Target, a YecA family protein from Gammaproteobacteria: MWYGCMTDPTTEPMDFDAWQRELGEVGFELSASELHGILTGYLCATASLNMERLSELVAQPMTPLAQTTVLRMVRDAQKALVDDDLGFEPLLPDDQVSVSTRVSCLAAWCGGFLAGFGGAGQFREADLPESVGEALPDLMQIASIRDDVPEGDENDADLMEIEEYVRVAVMTVFVECTQGAEAGESPREPGGDVL

Starting binder, a nanobody of 124 residues: DVQLVESGGGLVQPGGSLRLSCAYSGSITDFQLMDWYRQAPGKERELVAGIFRESSSDADSTNYADSVKGRFTISRDSAKNTVYLQMNSLKPEDTAVYYCNAIDYESVFVNDYWGQGTQVTVSS

The site is largely helical. Along one stretch of the target, nonpolar Pro64, Leu65, Leu71 and Val74 mingle with polar Gln67, Thr68 and Gln78 and positively charged Arg72 and Arg75. Target loops add Asp8, Pro9 and residues 46 to 49. The nanobody engages this surface with its framework and its three binding loops, CDR1 to CDR3. Residues are numbered sequentially along each chain, not by an antibody scheme.

None of these binders has been made or assayed, so every structure and outcome is computed. Each mutant is built from and compared with the reference, the best design up to that point. Mutations are always in the binder.

## Mutant 1: Phe109→Trp

Phe109→Trp, in CDR3, is predicted to improve binding. Phenylalanine lies against target Ala47 and Gln78, whereas tryptophan keeps only Gln78. Its larger ring may cover that surface better, but the contacts do not explain the gain. This mutant becomes the reference.

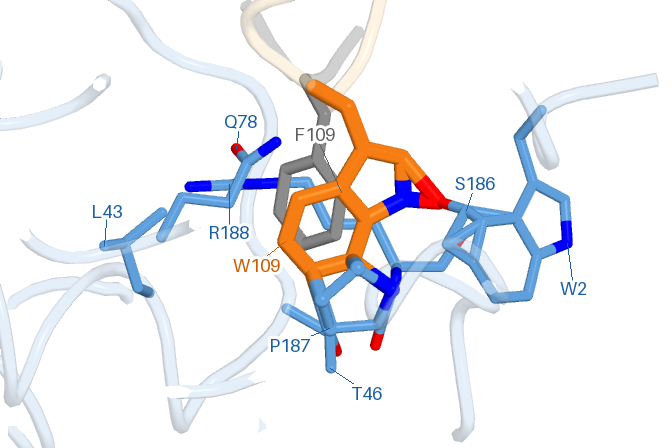
Phe109→Trp near target Leu43, Thr46 and Gln78, with the old side chain gray, the new one orange and target residues blue. Each close-up shows one of several predicted models, with close polar atoms joined by dashes; the text counts only contacts that most of the models share.

## Mutant 2: Phe52→Leu and Asn111→Tyr

With Phe52→Leu in CDR2 and Asn111→Tyr in CDR3, predicted affinity is about the same. Leu52 retains target Pro64, Gln67 and Thr68 but, unlike phenylalanine, misses Leu71. Tyr111 meets target Pro187 and Arg188, where asparagine had no lasting partner. The binder shifts, and its Glu106 forms a salt bridge with Arg188. Gains may offset losses, and neither mutation is kept.

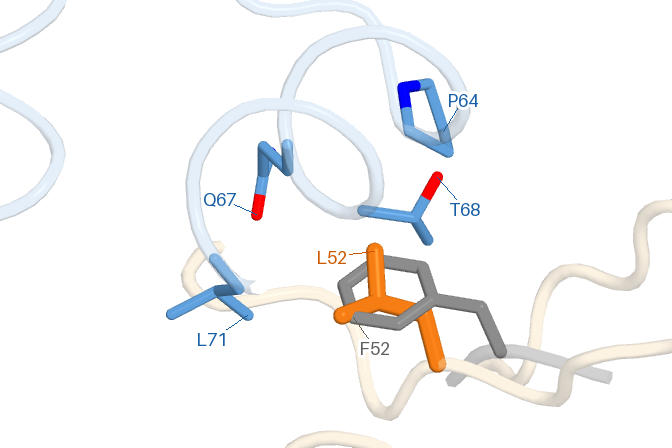
Phe52→Leu beside target Pro64, Gln67, Thr68 and Leu71.

## Mutant 3: Leu33→Phe and Asp35→Phe

The CDR1 pair Leu33→Phe and Asp35→Phe comes out ahead in the prediction. Like leucine, Phe33 touches target Thr68 and Leu71, but it exchanges Arg72 for Pro64 and Gln67. Position 35 gives up a salt bridge with Arg72 and instead rests on Leu65 and Thr68.

The binder repositions so that its Tyr37 and Asn101 hydrogen-bond to Arg72, while its Phe52 gains Leu65. The rings probably bury the helix's nonpolar surface while other residues satisfy the arginine, although neither mutation can be credited alone. Both join Trp109 in the new reference.

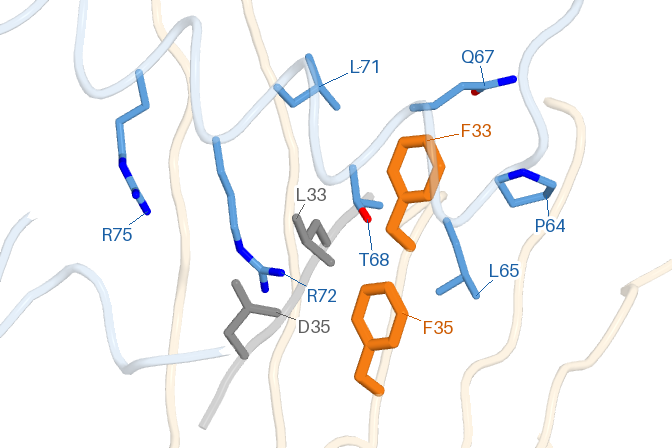
Leu33→Phe and Asp35→Phe with target Pro64, Leu65, Thr68, Leu71 and Arg72.

## Mutant 4: Trp109→Arg and Asp112→Ser

Together, Trp109→Arg and Asp112→Ser in CDR3 are predicted to impair binding severely, and no reliable complex emerges. In the reference, Trp109 covers target Gln78 and Val82, and Asp112 forms salt bridges with Arg72 and Arg75. Removing a negative charge and adding a positive one plausibly suits this basic surface poorly. The reference stands.

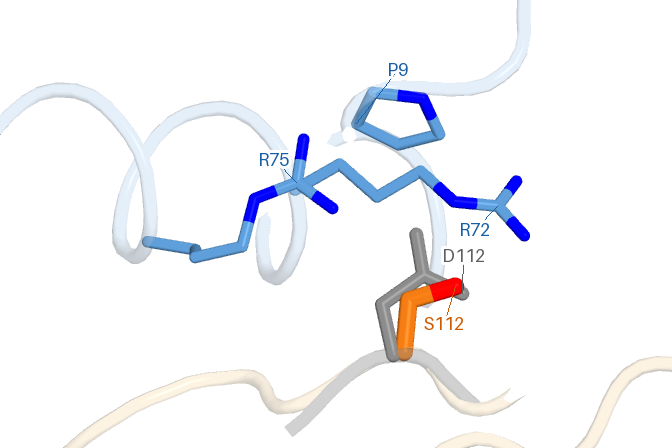
Asp112→Ser, overlaid on the reference pose, near target Arg72 and Arg75.

## Mutant 5: Phe33→Tyr and Phe52→Lys

A binder carrying Phe33→Tyr and Phe52→Lys is far less likely to bind, by the model, which cannot place it with confidence. Both original rings contact target Pro64, with Phe33 extending to Leu71 and Phe52 to Leu65. A hydroxyl or a charge may be costly to bury there, but either mutation could be responsible. Both are discarded.

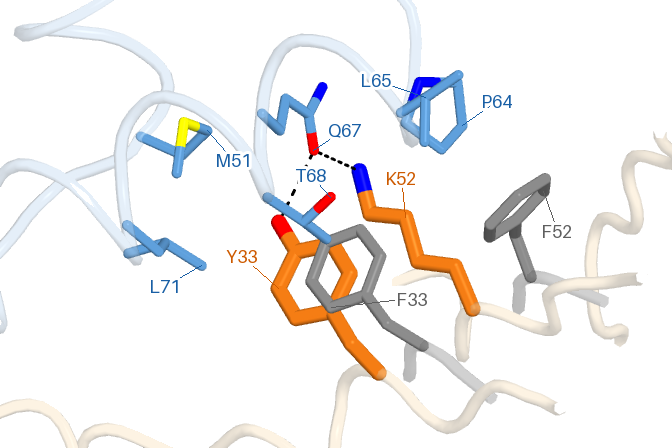
Phe33→Tyr and Phe52→Lys near target Pro64, Leu65, Thr68 and Leu71.

## Mutant 6: Ser107→Leu and Asp112→Tyr

Combining Ser107→Leu with Asp112→Tyr in CDR3 is computed to be strongly unfavorable. Ser107 hydrogen-bonds to the backbone of target Ala47 and pairs backbone to backbone with Leu49, while leucine holds neither. Tyr112 lies against Arg72 and Arg75 and bonds to the Arg72 backbone, but cannot form salt bridges.

As the binder moves, Tyr37 and Asn101 also release Arg72. The combined loss of polar anchors probably explains the decline, and the reference is unchanged.

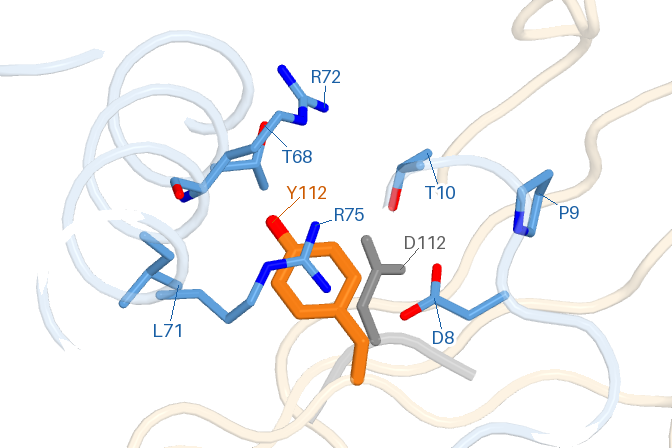
Asp112→Tyr beside target Arg72 and Arg75.

## Mutant 7: Phe52→Lys

With Phe52→Lys alone, predicted affinity is much lower. Lysine still touches target Pro64 and adds a hydrogen bond to Gln67, but loses Leu65. The binder shifts, taking Phe35 off Leu65 and Ile103 off Leu71 and Arg72. The new bond apparently cannot repay the lost nonpolar packing, so Phe52 stays. This mutation could account for mutant 5 by itself, leaving the effect of Tyr33 unknown.

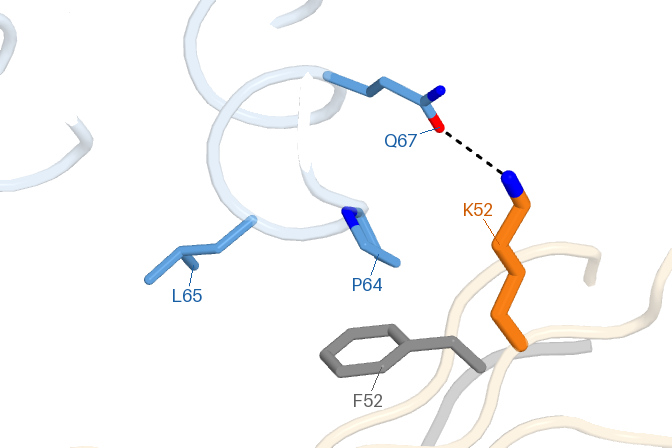
Phe52→Lys with target Pro64, Leu65 and Gln67.

## Mutant 8: Ser107→Thr

Ser107→Thr comes out behind in the prediction. Threonine preserves the backbone pairing with target Leu49 but loses the hydrogen bond to Ala47, despite retaining a hydroxyl. Its extra methyl group may disturb the loop's fit. In the altered pose, binder Val108 and Val110 gain backbone bonds to Gln78, while Phe35 leaves Leu65. Serine is retained.

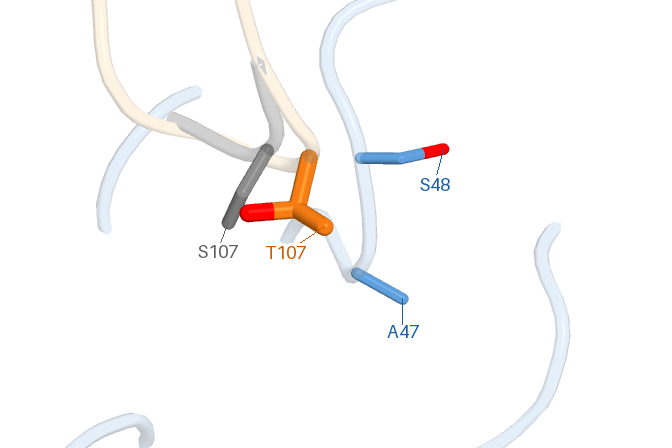
Ser107→Thr beside target Ala47 and Ser48.

## Mutant 9: Phe35→Tyr and Ser107→Tyr

Phe35→Tyr with Ser107→Tyr leaves predicted binding essentially unchanged. Tyr35 keeps the ring contacts with target Leu65 and Thr68 and adds a hydrogen bond to Thr68. Tyr107, like threonine, holds Leu49 but not Ala47, and the binder again moves.

The new bond may compensate for the lost one. In any case, neither a small residue at 107 nor the Ala47 bond appears indispensable. The reference remains in place.

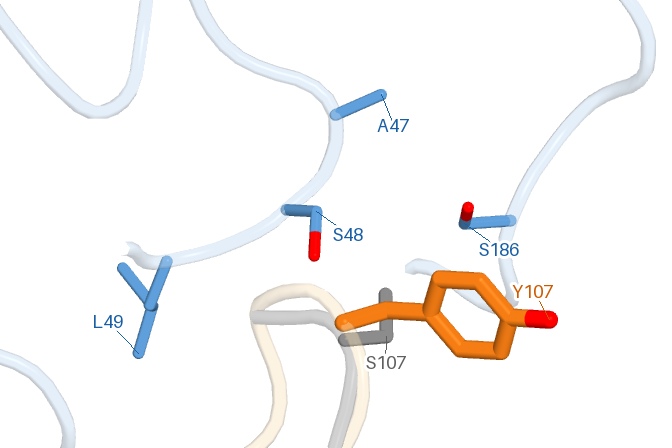
Ser107→Tyr near target Ala47, Ser48 and Leu49.

## Mutant 10: Val108→Thr and Val110→Gln

Predicted affinity falls sharply with Val108→Thr and Val110→Gln in CDR3, and the model finds no dependable binding mode. In the reference, Val108 nestles among target Leu43, Thr46, Ala47 and Gln78, and Val110 sits on Leu71, Val74 and Arg75. Polar replacements probably pay a penalty for shedding water in these greasy surroundings, though their separate effects are unknown. Both valines stay.

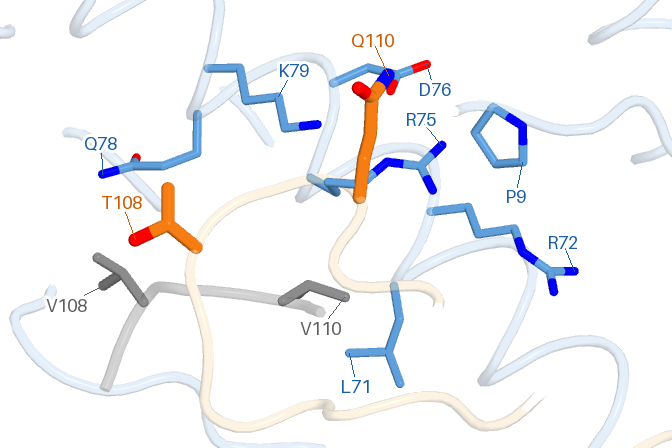
Val108→Thr and Val110→Gln, overlaid on the reference pose, near target Leu71, Arg75 and Gln78.

## Mutant 11: Asp112→Glu

Asp112→Glu is computed to be roughly neutral. The longer side chain loses aspartate's close packing against target Arg75 but maintains the salt bridges with Arg72 and Arg75. Charge therefore seems to matter more than exact length. With nothing gained, the reference keeps aspartate.

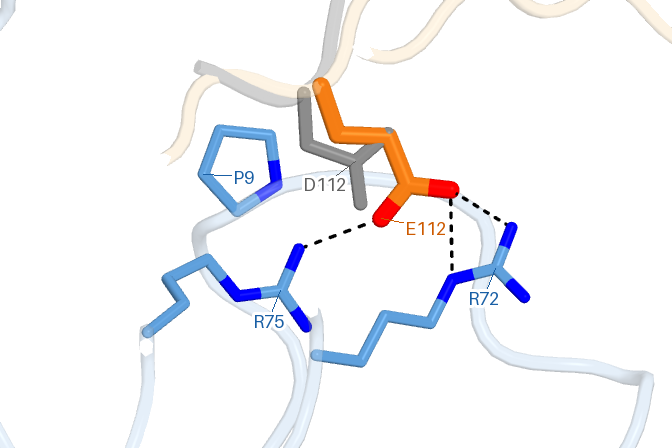
Asp112→Glu with target Arg72 and Arg75.

## Mutant 12: Tyr105→Phe and Asp112→Asn

Tyr105→Phe and Asp112→Asn, both in CDR3, make the nanobody much less likely to bind, by the model, and its placement becomes uncertain. Phenylalanine preserves the ring that lies on target Leu49 and Leu71, removing only the hydroxyl. Asparagine preserves aspartate's shape but not the charge that pairs with the arginines. The lost charge is the likelier cause, given mutants 4, 6 and 11, although it is never tested alone. Neither mutation is adopted.

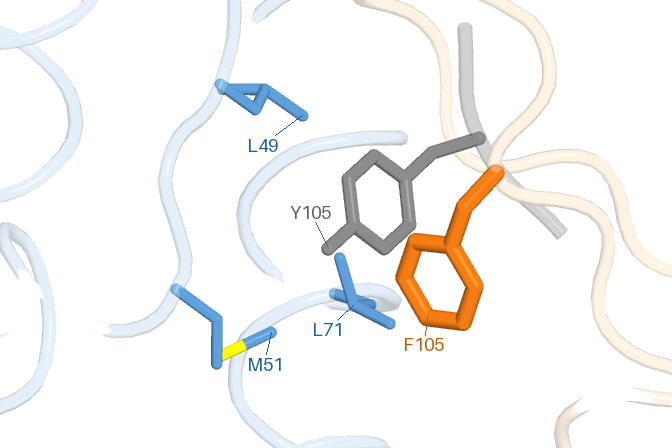
Tyr105→Phe, overlaid on the reference pose, near target Leu49, Met51 and Leu71.

## Mutant 13: Phe52→Leu

On its own, Phe52→Leu is predicted to impair binding greatly. Leucine keeps target Pro64 but loses Leu65, as lysine did, and the binder shifts. Nonpolar character alone seems insufficient without the ring's reach, so phenylalanine remains.

The same mutation was tolerated in mutant 2, but there it came with Tyr111 and preceded the CDR1 changes that brought Phe52 onto Leu65. Its cost apparently depends on the surrounding sequence.

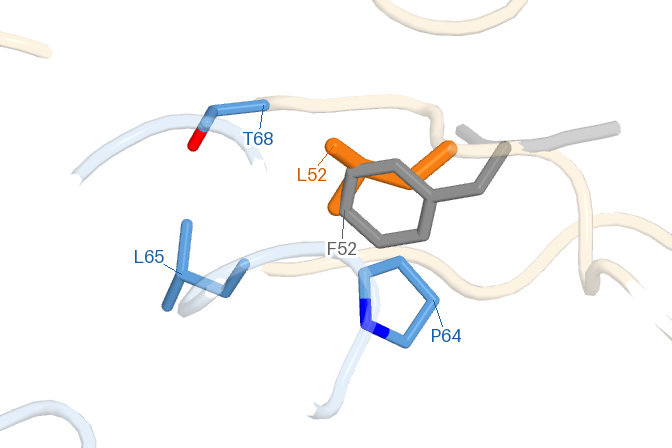
Phe52→Leu beside target Pro64, Leu65 and Thr68.

## Mutant 14: Asn101→Asp and Ile103→Val

The CDR3 mutations Asn101→Asp and Ile103→Val come out about level with the reference in the prediction. At 101, a hydrogen bond to target Arg72 becomes a salt bridge. At 103, the shorter valine retains Thr68 but loses Leu71 and Arg72. Better charge pairing may balance poorer packing, and neither mutation is carried forward.

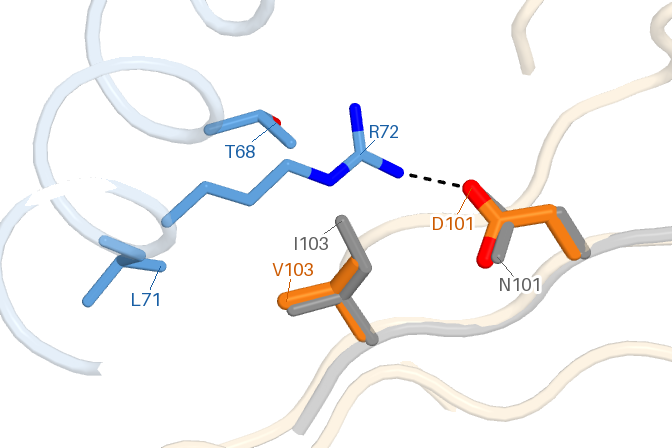
Asn101→Asp and Ile103→Val with target Thr68, Leu71 and Arg72.

## Mutant 15: Ile103→Gly

Ile103→Gly is computed to be highly unfavorable and yields no trustworthy complex. Glycine removes the side chain that spans target Thr68, Leu71 and Arg72, probably leaving a cavity and loosening CDR3. Valine, tolerated alongside Asp101, at least supplies some nonpolar bulk. Isoleucine is kept.

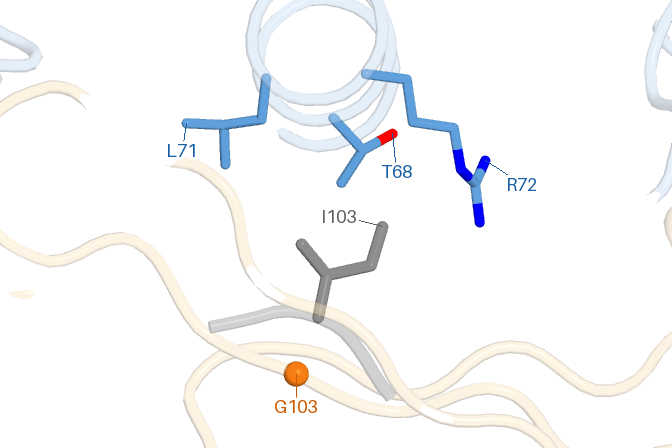
Ile103→Gly, overlaid on the reference pose, near target Thr68, Leu71 and Arg72.

## What the target favors

The best design is mutant 3, which carries Leu33→Phe, Asp35→Phe and Phe109→Trp. Its interface is modelled with confidence, and its predicted affinity is far higher than that of the starting nanobody.

Final sequence: DVQLVESGGGLVQPGGSLRLSCAYSGSITDFQFMFWYRQAPGKERELVAGIFRESSSDADSTNYADSVKGRFTISRDSAKNTVYLQMNSLKPEDTAVYYCNAIDYESVWVNDYWGQGTQVTVSS

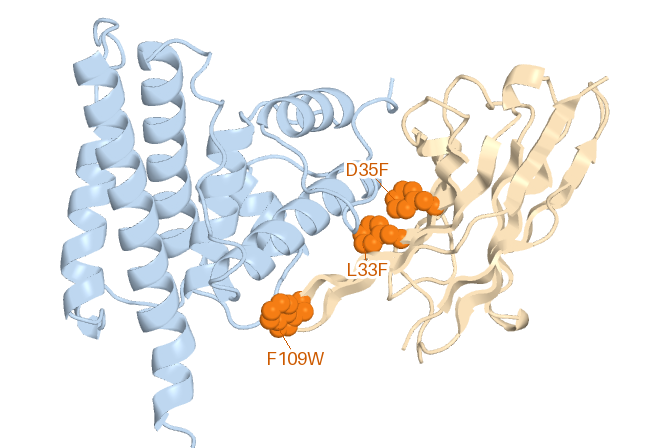
The final complex, with the target pale blue, the binder pale orange and side chains that differ from the start as orange spheres.

The predictions favor aromatic rings at binder positions 33, 35 and 52, covering the target helix from Pro64 to Leu71. Tyrosine may serve at 35, but leucine and lysine should be avoided at 52 once the CDR1 rings are present. In CDR3, the model favors nonpolar bulk at 103 and tryptophan over phenylalanine at 109, near target Gln78. Tyr105, Val108 and Val110 complete the packing, and making both valines polar is disfavored.

The main polar anchor appears to be an acidic residue at binder position 112, facing target Arg72 and Arg75, supported by hydrogen bonds from Tyr37 and Asn101 to Arg72. Every mutant lacking that charge fares far worse in the prediction, though each has a second mutation. At 107, serine is preferred to threonine and holds CDR3 against the target backbone at Ala47 and Leu49. Overall, the predictions favor covering the helix's nonpolar surface while keeping acidic and hydrogen-bonding partners for its arginines.